# Mutating a nanobody against an Endozoicomonas RelE/ParE family toxin

Target, a type II toxin-antitoxin system toxin: MKVRLSVAARDDYRKIATYLDEHCPAVTDRILDTLKFNLDRLQDHPMAGNKVGRYRKIQVVGTPYVMYYLLTTSELLVVRIFHEKQKR

Starting nanobody binder, numbered sequentially like the target: DVQLVESGGGLVQPGGSLRLSCAYSGSTYSIDVVDWYRQAPGKERELVAGIVFRRGGYADSTNYADSVKGRFTISRDSAKNTVYLQMNSLKPEDTAVYYCNAQKLLGGRVYDYWGQGTQVTVSS

In silico complex, binder last:
Amino acid sequence: MKVRLSVAARDDYRKIATYLDEHCPAVTDRILDTLKFNLDRLQDHPMAGNKVGRYRKIQVVGTPYVMYYLLTTSELLVVRIFHEKQKR
Amino acid sequence: DVQLVESGGGLVQPGGSLRLSCAYSGSTYSIDVVDWYRQAPGKERELVAGIVFRRGGYADSTNYADSVKGRFTISRDSAKNTVYLQMNSLKPEDTAVYYCNAQKLLGGRVYDYWGQGTQVTVSS
């Protein structure tokens, strides 16, 4: 299944890269590579995320980020990439 | 808050056509997906068709239940804040209450909204 990022998700990715460069520059490339690797894995495992209504939510293992995506007949659309809001 | 109002249901003969409308209003900018569901008496509610809103000049993405492929078409008119379900070649098995559902994602939380439904009856 083809994986695509929405305009909002591409903007999320840029903001993550900017944030990491400013605050955690030593790990930026590794975290971004991990995000890309998990996007590529979703092509083969589109159902891996947990259903939340029409969306699916998947933790990006090895990072503090979560992807929300929608499935259609022919594509997986990543809608947002958020920092997990888990405090406590 | 999002409000959804379905319209266009009614009584039609087999082989006939109807167009359902789902008008959405309120805080609608962040809606990502609108689905049509249906529920016949004594049966579980089922997904009929969905449309995923694309932005930035990309075409919307659609999906259909196997039972309606080739007969039903989902579409959107963003200027009118309306999603349509064109139903052609209607069969008695299509008799149901049809519901519009919209979903959006804000702050890591999924919100969903339902209309009140519109009855479609296909009877000879």

Every structure and outcome here comes from computational prediction, not from an assay.

## Design 1

Does D32N with R54A compromise binding relative to the starting design?

Prediction: Yes, it does. In CDR2, alanine gives up the binder arginine's salt bridge to target E75 and packing on L77, which may outweigh removing a like charge near R4. In CDR1, N32 still hydrogen-bonds to target Y55 but packs on V79 instead. The start remains the running best.

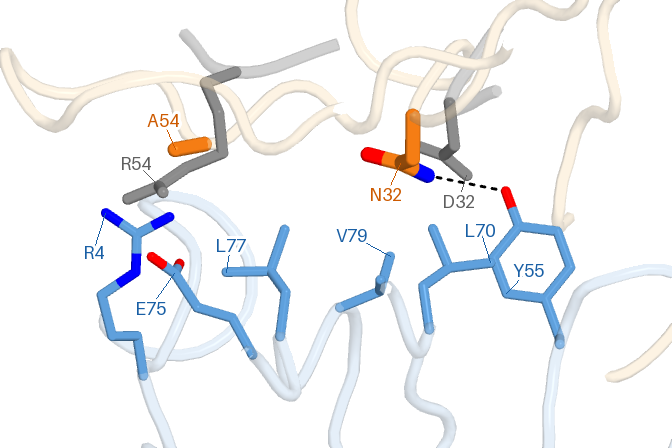
D32N and R54A near target R4, Y55, E75 and V79, with old side chains gray, new ones orange and target residues blue. Dashes in these pictures mark polar contacts in a single prediction; a bond that most other predictions lack is treated as absent in the text.

## Design 2

Claim: the G50S, V52L, R54K, L105F variant binds better than the running best. Agree or disagree?

Prediction: Disagree; it binds far worse, with no reliable placement. Binder V52 originally rests on target L70 and T72, and L105 in CDR3 sits against Y55, Y68, R80 and F82. Larger side chains may crowd either site.

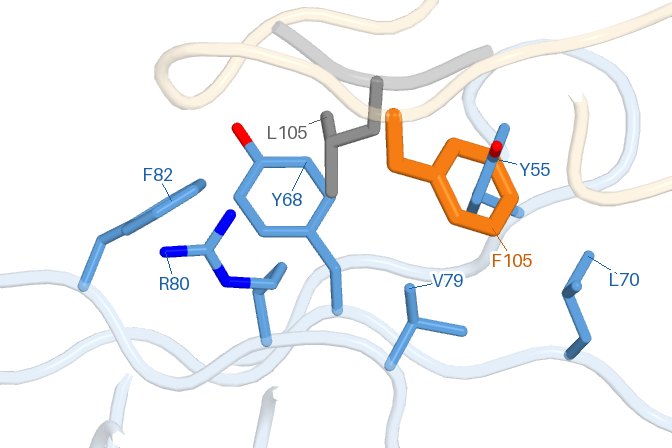
L105F, overlaid on the earlier pose, near target Y55, Y68 and F82.

## Design 3

Is it correct that the D35Y, L105N, G107Y, V110L variant outperforms the running best?

Prediction: Incorrect; it falls far behind, and its position is uncertain. Tyrosine cannot reproduce D35's salt bridge to target R54, and polar asparagine probably suits L105's largely aromatic surroundings poorly.

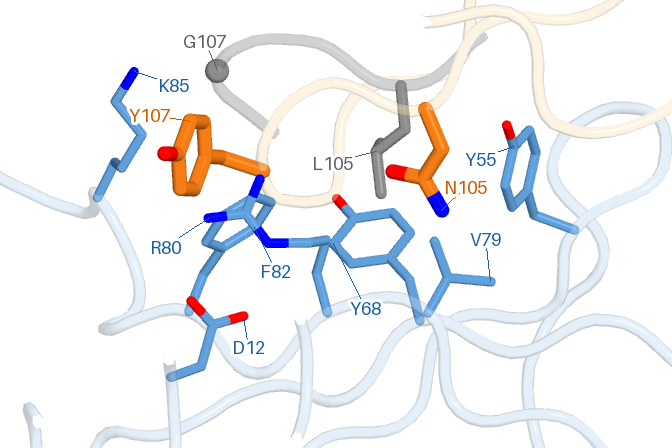
L105N and G107Y, overlaid on the earlier pose, near target Y55, Y68 and F82.

## Design 4

Does the T28V, Y29R, K104E, L106R variant outperform the running best?

Prediction: No, it underperforms badly, with no dependable binding mode. K104 only grazes target Y55 and the others make no lasting contact, so the contacts do not explain this.

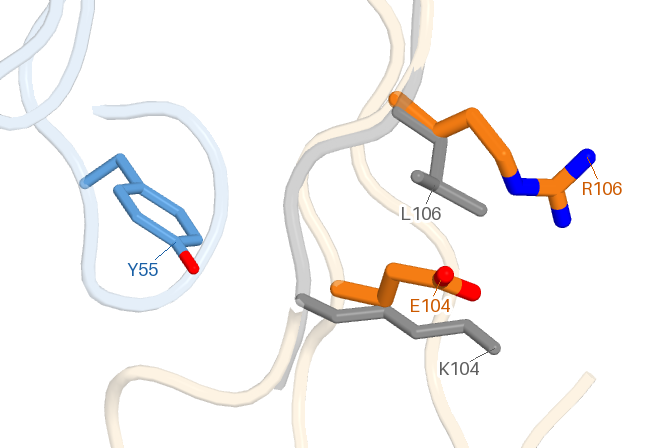
K104E and L106R near target Y55.

## Design 5

Would swapping the running best for the G50S, L105A variant improve binding?

Prediction: No, it is a large setback, with no convincing complex. Alanine probably leaves L105's site underfilled, though serine also adds bulk at CDR2 position 50, beside target R54.

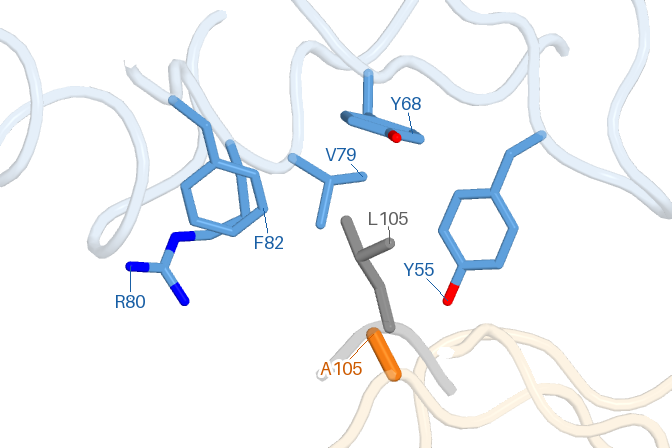
L105A, overlaid on the earlier pose, near target Y55, Y68, R80 and F82.

## Design 6

Does combining V33F, G50A, Y58F and G108D compromise binding relative to the running best?

Prediction: Yes, severely, leaving the placement uncertain. Phenylalanine may be too large where V33 meets target R54 and L70. Changing G108, whose backbone bonds to target Y68, could also matter.

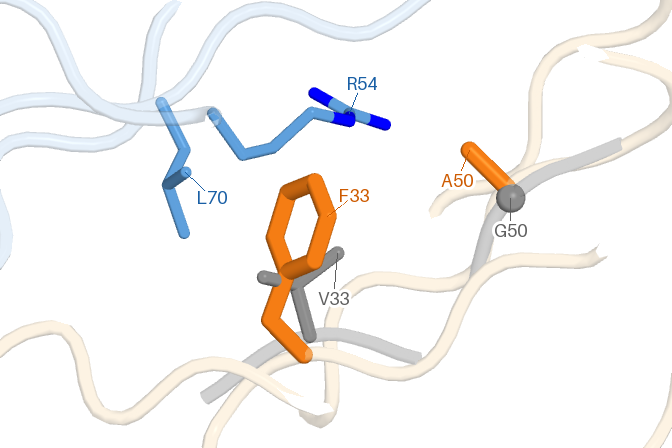
V33F and G50A, overlaid on the earlier pose, near target R54 and L70.

## Design 7

Claim: the V33I, D35E, K104F, V110Y variant binds better than the running best. Agree or disagree?

Prediction: Disagree; it binds far worse and has no reliable orientation. Every mutation adds bulk, possibly too much around target R54 and where V110 lies against target V52 and Y55.

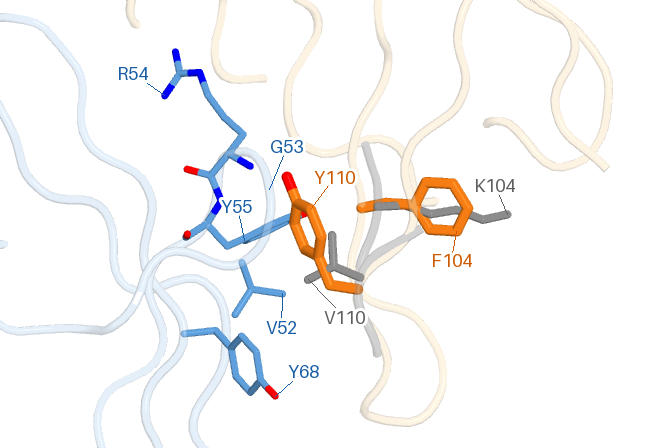
V110Y and K104F, overlaid on the earlier pose, near target V52 and Y55.

## Design 8

Is it correct that the D32N, R54A, R55G, K104A variant outperforms the running best?

Prediction: Correct; it outperforms it and becomes the running best. Binder A54 now forms a backbone-to-backbone hydrogen bond with target V7. Binder Y58 gains packing on V7, and binder V52 on L77.

This is design 1 plus R55G and K104A, so one or both make the difference, though neither position has much target contact. Glycine's flexibility may let CDR2 settle closer.

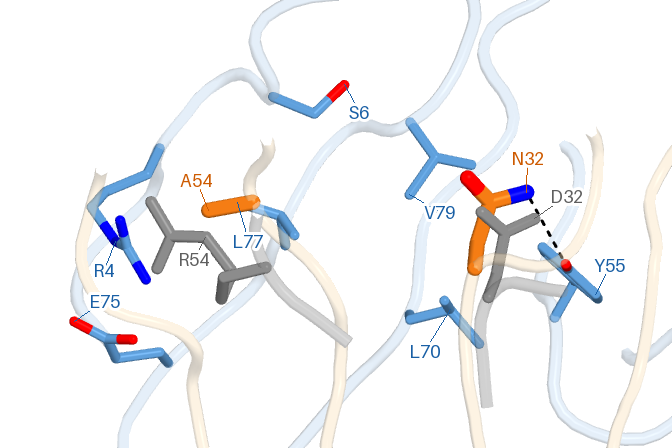
D32N and R54A near target R4, Y55, L77 and V79.

## Design 9

Does the V33W, G50E variant outperform the running best?

Prediction: No, it greatly underperforms, with no trustworthy placement. Tryptophan may overfill V33's space against target R54, Y55 and L70. Glutamate could in principle pair with target R54, but position 50 may lack room.

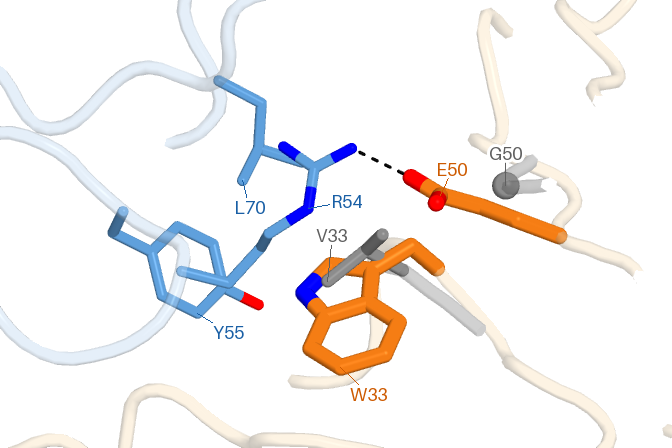
V33W and G50E near target R54, Y55 and L70.

## Design 10

Would swapping the running best for the L106R, D112S variant improve binding?

Prediction: Yes, it is an improvement, and both mutations carry forward. L106 only brushes target R88, and neither new CDR3 residue holds a steady contact, so the contacts leave the gain unexplained. L106R also appears in design 4, showing that a losing combination need not condemn each member.

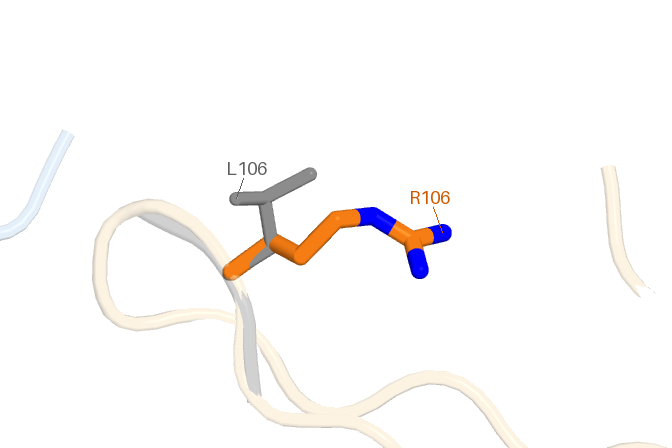
L106R, with no target residue close enough to draw.

## Design 11

Does combining N32S, A54Y, G107A and G108L compromise binding relative to the running best?

Prediction: Yes, greatly. L108 adds packing around target Y68 and F82, and binder Y54 hydrogen-bonds to E75. However, backbone bonds vanish between binder 54 and target V7, 59 and R4, and 107 and R88. The added side-chain contacts apparently cannot make up for these losses.

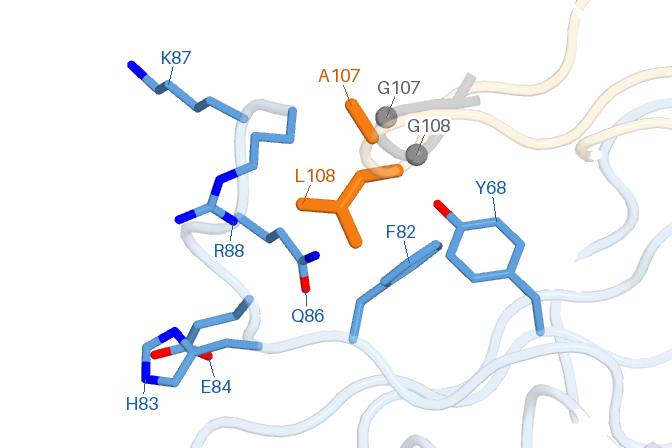
G108L and G107A near target Y68, F82 and R88.

## Design 12

Claim: the N32D, G55R variant binds better than the running best. Agree or disagree?

Prediction: Disagree; it binds far worse. D32 keeps the bond to target Y55 but loses V79. Binder R55 hardly contacts the target, yet CDR2 loses its backbone bonds to V7 and R4. Design 1 also pairs binder A54 with R55 and lacks the V7 bond, suggesting that glycine enables it, although neither reversal is tested alone.

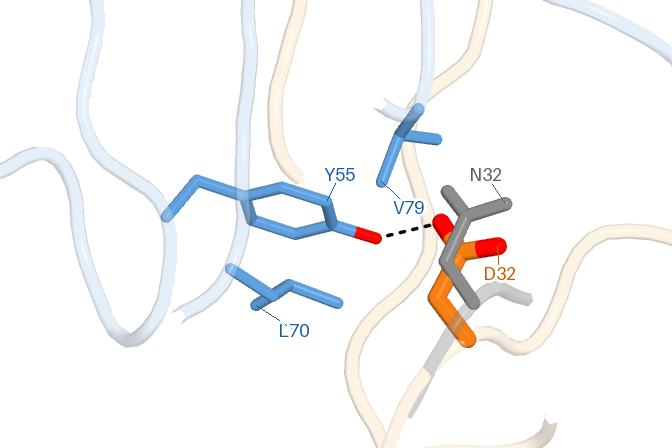
N32D near target Y55, L70 and V79.

## Design 13

Is it correct that the G55S, L105G variant outperforms the running best?

Prediction: Incorrect; it does far worse, with no credible complex. Glycine removes the side chain that packs against target Y55, Y68, R80 and F82, while serine may restrict CDR2.

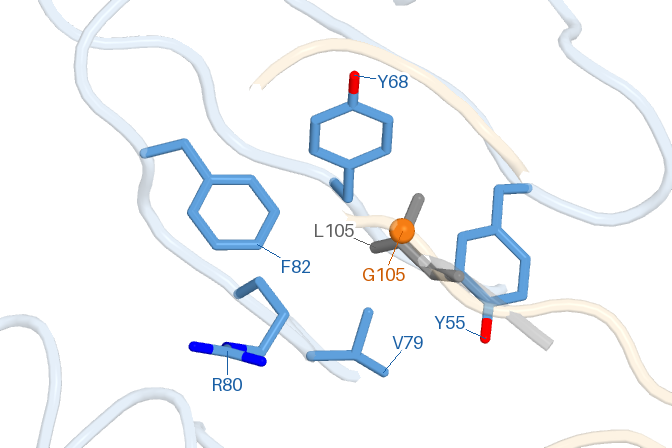
L105G near target Y55, Y68, R80 and F82.

## Design 14

Does the Y58L, G108E variant outperform the running best?

Prediction: Yes, it does, and it becomes the running best. E108 keeps the backbone bond to target Y68 and adds a salt bridge to K57, a side-chain hydrogen bond to Y68 and packing on Y68 and F82. L58 still packs on target V7 and R10 but loses the hydrogen bond to R10. Glutamate's reach and charge plausibly explain the gain, though leucine may contribute.

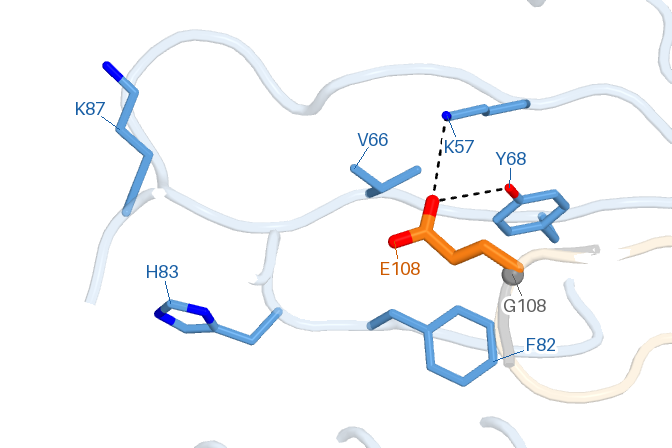
G108E near target K57, Y68 and F82.

## Design 15

Would swapping the running best for the A59L, L105W variant improve binding?

Prediction: No, it is a major setback, with no reliable arrangement. Tryptophan may be too big for L105's site, and leucine could disturb A59's backbone bond to target R4.

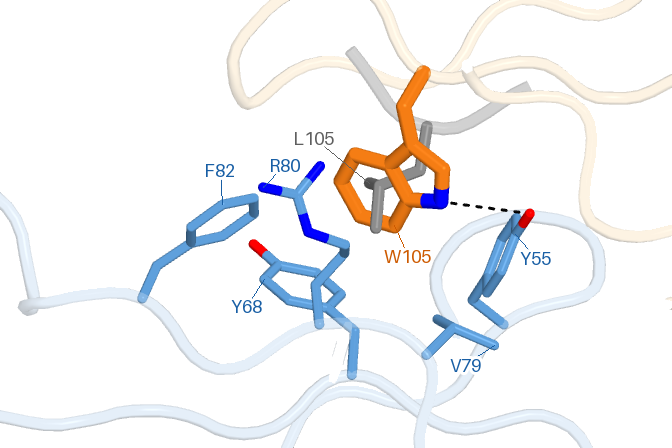
L105W near target Y55, Y68, R80 and F82.

## Design 16

Does F53W with L58Y compromise binding relative to the running best?

Prediction: Yes, it does. Y58 regains the hydrogen bond to target R10 but packs on R4 instead of V7, while W53, like F53, only skims L77. Binder N32 also loses its hold on target Y55 and V79, suggesting that larger CDR2 residues shift the neighboring loop.

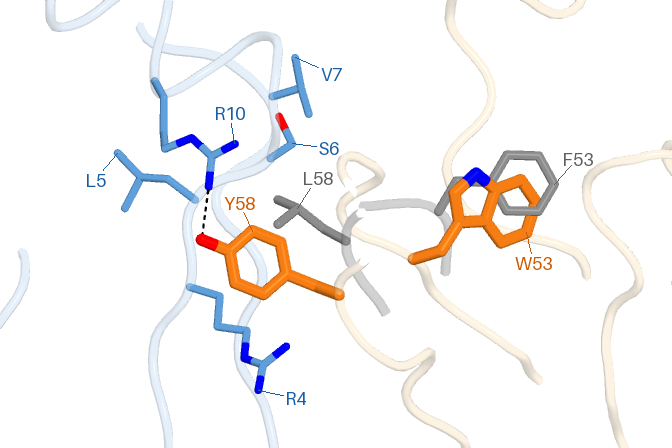
L58Y and F53W near target R4, V7 and R10.

## Design 17

Claim: the D35E, F53D variant binds better than the running best. Agree or disagree?

Prediction: Disagree; it binds far worse. E35 keeps the salt bridge to target R54, but framework N63 loses its contacts with target R54 and T72, and L105 loses F82. The longer acid may displace that arginine, or losing F53's ring may unsettle CDR2.

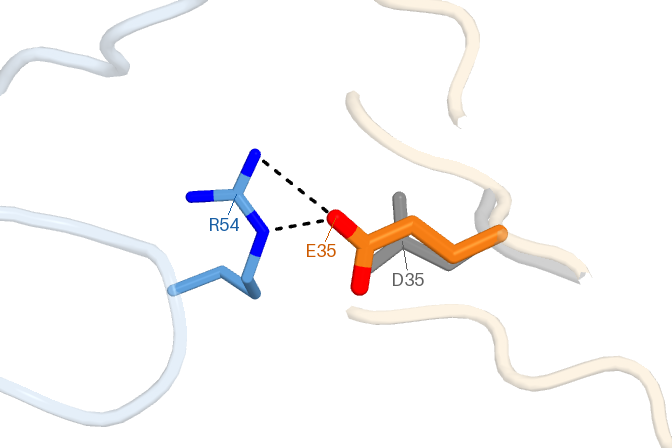
D35E beside target R54.

## What this target wants

Design 14 is the overall best, with a confidently modelled interface and far better predicted binding than the start. It carries D32N, R54A, R55G, Y58L, K104A, L106R, G108E and D112S.

Final sequence: DVQLVESGGGLVQPGGSLRLSCAYSGSTYSINVVDWYRQAPGKERELVAGIVFAGGGLADSTNYADSVKGRFTISRDSAKNTVYLQMNSLKPEDTAVYYCNAQALRGERVYSYWGQGTQVTVSS

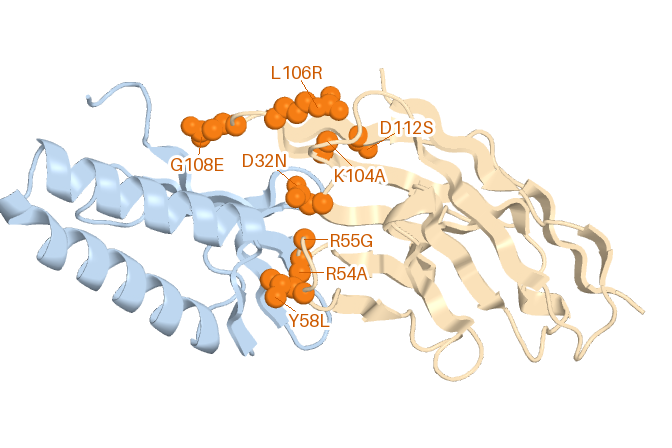
The final complex, with the target pale blue, the binder pale orange and mutated side chains as orange spheres.

Because mutations always come in groups, single-position preferences are inferences. In CDR3, the predictions favor leucine at 105 against target Y55, Y68, R80 and F82, a long acidic side chain at 108 reaching K57, and a compact valine at 110 against target V52 and Y55.

Around target R54, they favor binder V33 for packing, D35 for the salt bridge, and N63 and Q103 for hydrogen bonds. Neutral, polar N32 suits target Y55 and V79.

In CDR2, they favor small residues, A54, G55 and A59, which appear to permit backbone bonds to target V7 and R4. Aliphatic binder V52 covers target L70, T72 and L77, and L58 covers V7 and R10.

The predictions argue against replacing binder L105 or G50, enlarging V33, lengthening D35, or trading CDR2's backbone bonds for bulkier side chains.